# Side-chain chemistry at a minibinder interface

A largely helical surface that mixes isoleucines and tyrosines with polar and charged groups poses a double problem: a binder must cover the nonpolar patches while compensating the polar groups for the water they lose. Here that surface belonged to the uncharacterized 9.1 kDa protein in the BM1 immunity protein 3' region of Carnobacterium maltaromaticum, and its partner was a 91-residue minibinder.

Target sequence: MATITDLLNDLKIDLGNESLQNVLENYLEELEQANAAVPIILGRMNIDISTAIRKDGVTLSEIQSKKLKELISISYIKYGY

Starting binder: SVKAELAATRAKLRMVRRMRRLSRRNLRRFRKTIAEWEADIANGAPYVNEGFKRHLEILKESHANSQAHHVVLEEAIPRLIARVAELEALA

Computed backbone of the complex, before any changes:
């Protein structure tokens, strides 16, 4: 959990696009409030990032893409219900 | 106590049902977004480059992870329903 927040903050700082920074900031706030919904929140975040990329013509650098891929990898946490 | 466990199990069932609803919404959006990106590639949209294609693969990975998590939610619900019924009989 703390690792996800750290990666999101790092990715947010690395972005030069205001629209994407706003997307990440909103999700940081939602994750701080979340209890057991992390995979749902991160799934929606990835969709919103993709939508912003397509709409605004933003291209993530290889470094930014690697950070996002790391985040996706750790967001797949096996949850016991 | 049985009553405490029943309340906790009922709360978990409500939470998992809510997550399933939200997950279904996400999965619909994943499919739509991926289809749009694949159409862009097929149509040769001018903004399609290696970065665009790289990000599509990341999005597909996120989609697959969401699908796997959705299966976990679907499998948990009947188990939690059965446990609630079991605890209700003991209370």

All structures and binding outcomes described here were computed, not measured in a laboratory. Each variant was made from, and compared with, the parent sequence, meaning the best design up to that point.

## p.Tyr47Phe and p.Arg54Tyr

Binder Tyr47, in a loop, only grazed target Arg54. The binder's own Arg54, in helix 2, lay against target Glu62 and hydrogen-bonded to target Ser65 and the Leu60 backbone. Once both substitutions were made, the binder was predicted to grip the target about as tightly as the parent sequence, which was kept.

Phe47 had no lasting contact, and Tyr54 simply rested on target Ser65. New hydrogen bonds elsewhere may have offset those lost.

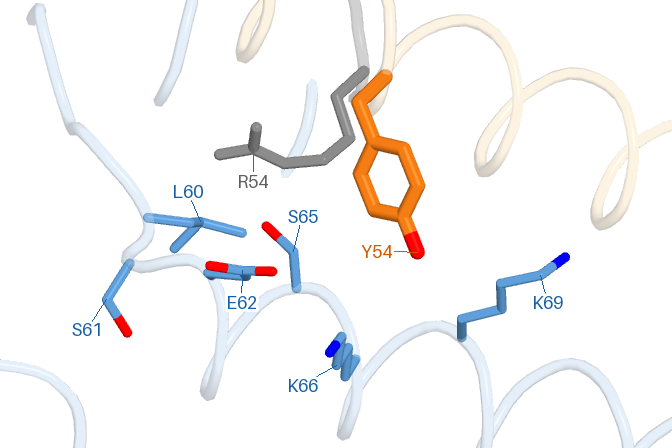
The p.Arg54Tyr site, with the old side chain gray, the new one orange, and target residues including Leu60, Glu62 and Ser65 blue. In every panel, a dashed line is a polar contact in that particular model; the text counts only contacts that most of the models share.

## p.Met19Asp and p.Asn65Tyr

Binder Met19, in helix 1, touched target Ala37, Ile40 and Tyr81. Binder Asn65, in helix 2, met target Tyr76 and hydrogen-bonded to the Ile72 backbone. With these substitutions, the parent sequence was slightly outperformed in predicted binding, and the variant replaced it.

Asp19 stayed against target Ile40 and hydrogen-bonded to Tyr81, while Tyr65 spread over target Ile72, Ser73 and Tyr76. Either the carboxylate's bond or the broader ring could have helped.

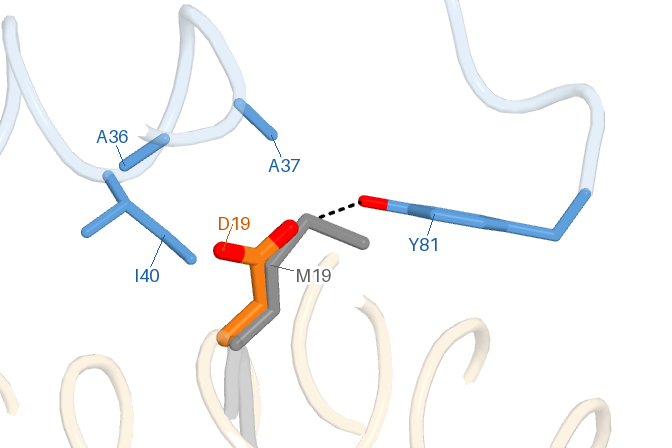
The p.Met19Asp site with target Ala36, Ala37, Ile40 and Tyr81.

## p.Val16Arg, p.His55Arg and p.Tyr65Ile

Binder Val16, in helix 1, leaned on target Tyr81. In helix 2, His55 hydrogen-bonded to target Ser50 and touched Ile53, while Tyr65 covered target Ile72, Ser73 and Tyr76. Built from the parent sequence, this variant was the weaker binder in the prediction and was dropped.

Arg16 had no stable contact, Ile65 missed target Ser73, and Arg55 hydrogen-bonded to target Asn46 as well as Ser50. Lost packing may have outweighed the added bonds.

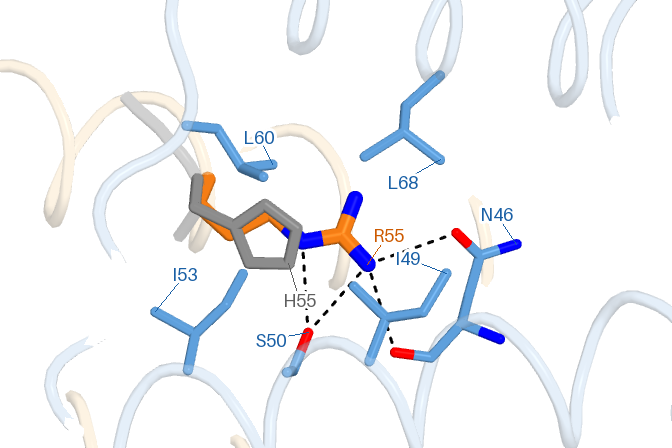
The p.His55Arg site with target residues including Asn46, Ser50 and Ile53.

## p.Trp37Ile and p.Arg54Lys

Binder Trp37, in helix 1, covered target Ser50, Ile53 and Arg54, while binder Arg54 reached target Leu60, Glu62 and Ser65. In this variant, the modelled association was weaker than in the parent sequence, which stayed.

Ile37 touched only target Arg54, and Lys54 found no steady partner. Lysine keeps arginine's charge but lacks its flat array of hydrogen-bond donors, and isoleucine covers less than an indole, so either change could have been costly.

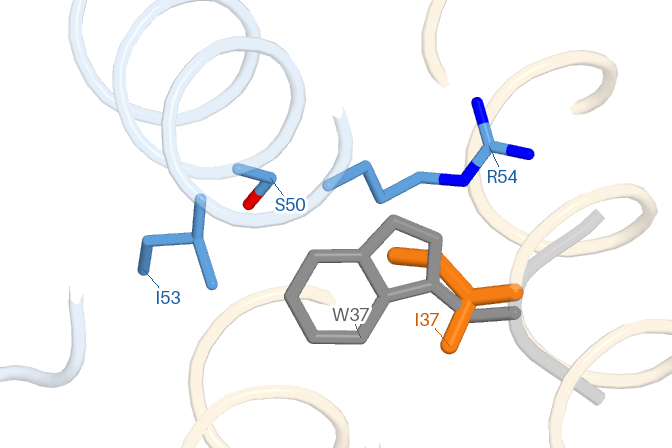
The p.Trp37Ile site with target Ser50, Ile53 and Arg54.

## p.Trp37Phe, p.Glu61Ala and p.Tyr65Asn

Binder Glu61, in helix 2, formed a salt bridge with target Lys69. Binder Trp37 and Tyr65 still covered the patches around target Ile53 and Tyr76, respectively. In silico, the variant's affinity was on par with that of the parent sequence, and it was not adopted.

Phe37 reached the same residues as tryptophan, suggesting that a smaller ring sufficed. Ala61 gave up the salt bridge and Asn65 retained only target Tyr76, with no evident net cost.

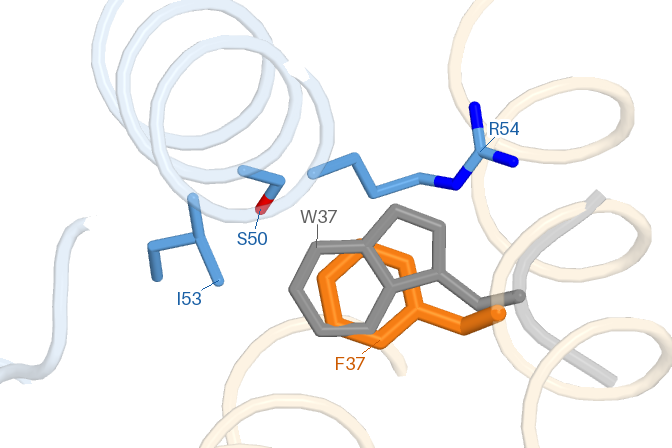
The p.Trp37Phe site with target Ser50, Ile53 and Arg54.

## p.Trp37Phe and p.Tyr65Asn

The same binder rings, lying over target Ile53 and Tyr76, were replaced with binder Glu61 left intact. Once this was done, the binder was expected to hold the target about as firmly as the parent sequence, which again remained.

Phe37 met target Ser50 and Arg54, while Asn65 merely brushed target Ile72 and Tyr76. This variant and the previous one differed only at position 61, so that glutamate probably contributed little, as is common for charges exposed to water.

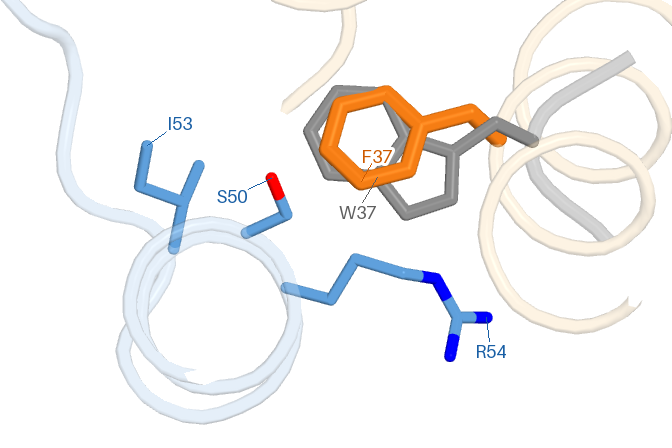
Target Ser50, Ile53 and Arg54 around p.Trp37Phe.

## p.Arg18Lys and p.His69Met

Binder Arg18, in helix 1, hydrogen-bonded to the backbone of target Asn35. Binder His69, in helix 2, sat among target Pro39, Ile40, Tyr76 and Tyr81. With this pair in place, the parent sequence was outperformed in computed binding, and both substitutions were carried forward.

Lys18 preserved the backbone bond, and Met69 kept histidine's neighbours. A flexible thioether plausibly suited this largely nonpolar pocket better than a polar imidazole, although its effect was not separated from that of Lys18.

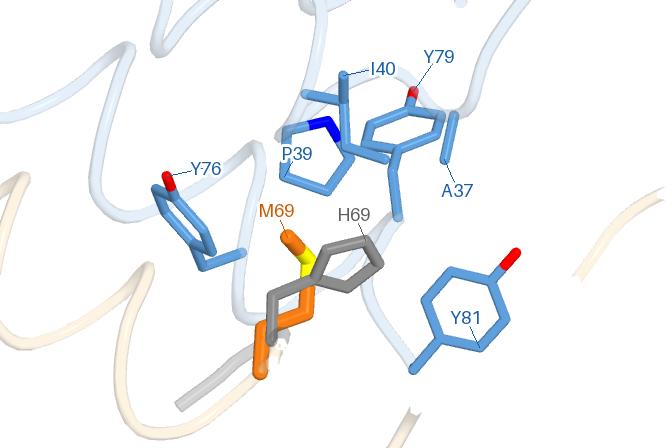
The p.His69Met site with target residues including Pro39, Ile40, Tyr76 and Tyr81.

## p.Asp40Trp and p.Tyr47Ala

Both binder residues addressed target Arg54, Asp40 through a salt bridge from helix 1 and Tyr47 by packing from the loop. The resulting variant was predicted to be neither stronger nor weaker than the parent sequence and was set aside.

Trp40 lay against that arginine, while Ala47 lost touch with it. Aromatic rings can pair favorably with a guanidinium group, so the indole may have made up for the lost interactions.

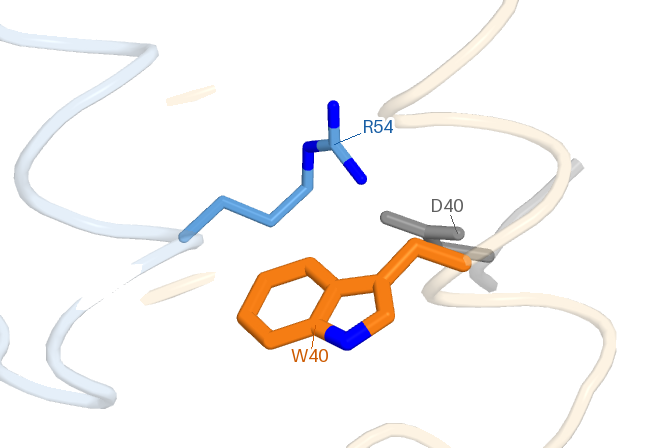
The p.Asp40Trp site with target Arg54.

## p.Arg29Lys, p.Glu36Gln and p.Val72Ile

In binder helix 1, Arg29 touched target Ile47 and formed a salt bridge with Asp48, while Glu36 skimmed target Arg54. In helix 2, Val72 met target Tyr81. In this variant, predicted binding was weaker than in the parent sequence, which was retained.

Lys29 kept target Ile47 but lost the bridge, Gln36 settled against target Arg54, and Ile72 stayed on target Tyr81. Binder Asp19 also stopped packing against that tyrosine. The contacts did not single out a cause.

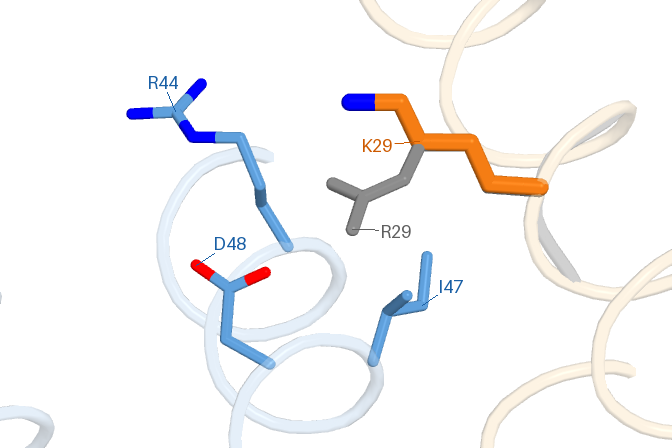
The p.Arg29Lys site with target Arg44, Ile47 and Asp48.

## p.Arg29Glu and p.Ile58Ser

Binder Arg29 engaged target Ile47 and Asp48, and Ile58, in binder helix 2, rested on target Ser65 and Leu68. In silico, the variant's affinity was level with that of the parent sequence, so neither substitution was kept.

Glu29 still touched target Ile47, and Ser58 met target Ile72. Since even charge reversal was tolerated here, the missing salt bridge alone seemed an unlikely explanation for the preceding variant's decline.

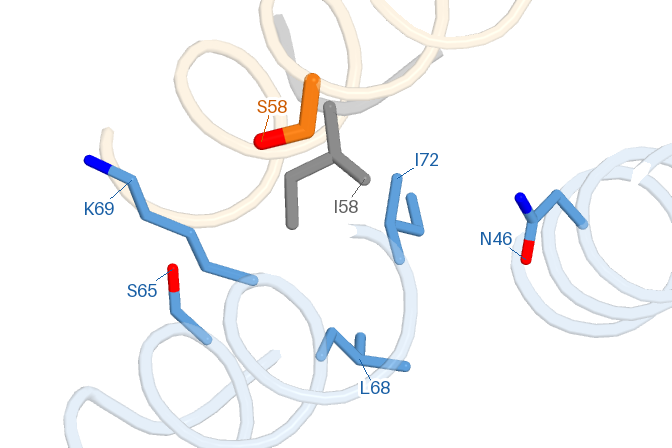
The p.Ile58Ser site with target residues including Ser65, Leu68 and Ile72.

## p.Tyr47Trp, p.Leu59Asn and p.Ser66Val

The binder's loop Tyr47 lay on target Arg54. In helix 2, Leu59 touched target Asn46 and Ser50, and Ser66 hydrogen-bonded to target Tyr76. With all three changed, the parent sequence was matched in predicted binding and stayed in place.

Trp47 kept the arginine contact, Asn59 hydrogen-bonded to both of leucine's neighbours, and Val66 touched target Tyr76 without a hydrogen bond. Polar gains and losses may have cancelled, particularly as new hydrogen bonds must repay the cost of shedding water.

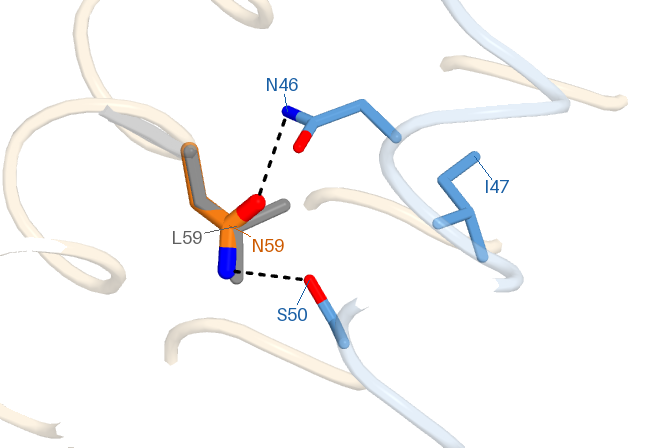
The p.Leu59Asn site with target Asn46, Ile47 and Ser50.

## p.Thr33Ile, p.Trp37Phe and p.His55Gln

In binder helix 1, Thr33 scarcely reached target Ile47 and Ser50, while Trp37 covered target Ser50 and Ile53. Binder His55 hydrogen-bonded to target Asn46 and Ser50 and touched Ile49 and Ile53. Built from the parent sequence, this variant was the stronger binder in the prediction and succeeded it.

Ile33 packed against target Ser50, Phe37 met target Ser50 and Arg54, and Gln55 kept histidine's hydrogen-bond partners. Binder Phe52 and Asn49 also reached target Ile53 and Thr59, respectively. Earlier Phe37 variants had brought no gain, so Ile33, Gln55 or their combined fit with the smaller ring was the likelier source.

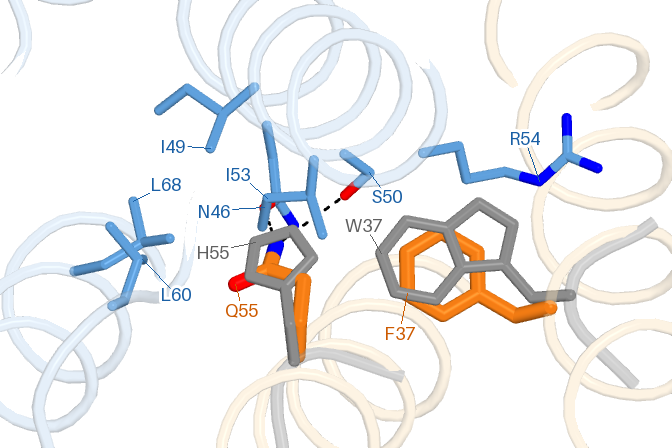
The p.His55Gln and p.Trp37Phe sites with target residues including Asn46, Ser50, Ile53 and Arg54.

## p.Arg54Asp and p.Tyr65Asp

Binder Arg54 hydrogen-bonded to target Ser65 and the Leu60 backbone beside Glu62, while binder Tyr65 lay across target Ser73 and Tyr76. In this variant, the computed association was far weaker than in the parent sequence, and it was discarded.

Asp54 hardly reached target Ser65, and Asp65 kept only target Tyr76. A short carboxylate cannot replace arginine's donors and may have been repelled by target Glu62, though the new charge at position 65 could have shared the blame.

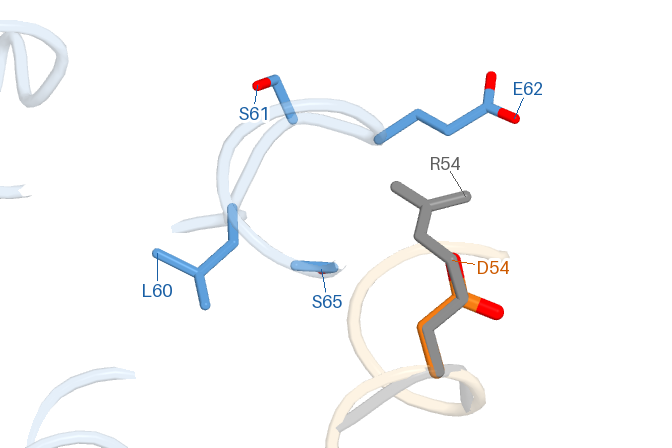
The p.Arg54Asp site with target Leu60, Ser61, Glu62 and Ser65.

## p.Arg54Glu and p.Tyr65Asn

Binder Arg54 again started against target Leu60, Glu62 and Ser65, and binder Tyr65 against target Ser73 and Tyr76. In silico, the variant's affinity declined relative to the parent sequence, which was kept.

Glu54 only brushed target Ser65 and Lys69, while Asn65 rested on target Tyr76. Because Asn65 had been tolerated in earlier backgrounds, an acid near target Glu62 was the more probable liability.

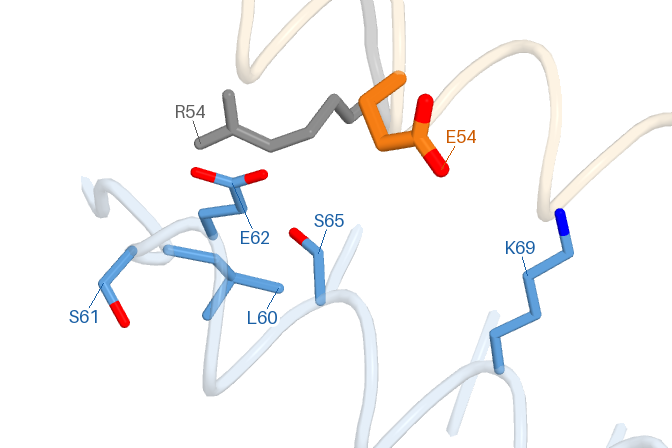
The p.Arg54Glu site with target residues including Glu62, Ser65 and Lys69.

## The resulting design

The best design combined p.Arg18Lys, p.Met19Asp, p.Thr33Ile, p.Trp37Phe, p.His55Gln, p.Asn65Tyr and p.His69Met. It was predicted to bind far better than the starting binder, and its interface was modelled with confidence.

Final binder: SVKAELAATRAKLRMVRKDRRLSRRNLRRFRKIIAEFEADIANGAPYVNEGFKRQLEILKESHAYSQAMHVVLEEAIPRLIARVAELEALA

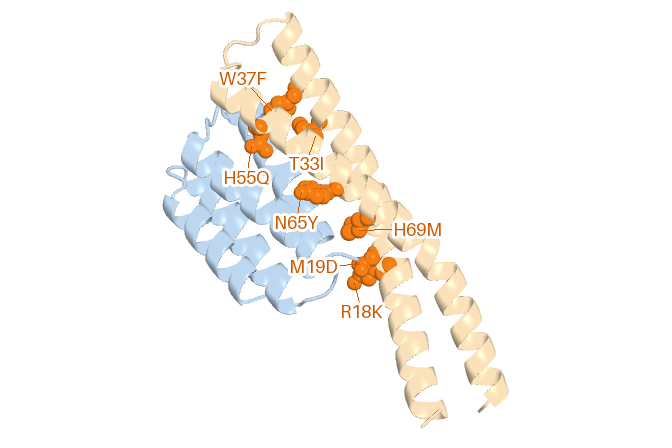
The whole final complex, with the target pale blue, the binder pale orange and side chains that differ from the start as orange spheres.

## What this target wanted from a binder

Around target Ile40, Tyr76 and Tyr81, the predictions favored nonpolar packing from binder Met69, alongside Val16, Leu22, Val72 and Leu73, with Lys18 and Asp19 supplying hydrogen bonds nearby. Around target Asn46, Ser50 and Ile53, they favored a binder combining aliphatic Ile33, an aromatic ring at position 37 and a neutral hydrogen-bonding side chain, glutamine, at 55. These preferences came from grouped substitutions, so individual credit remained an inference.

At binder position 54, arginine reached the target's backbone and Ser65. A variant with tyrosine there was tolerated, whereas those with lysine, glutamate and especially aspartate were predicted to bind more weakly. Binder positions 40, 47, 58, 59, 61 and 66 appeared permissive, and position 65 accepted tyrosine or asparagine. The predictions argued against acids near target Glu62, against the combination placing arginines at binder positions 16 and 55, and against assuming that conservative substitutions are harmless.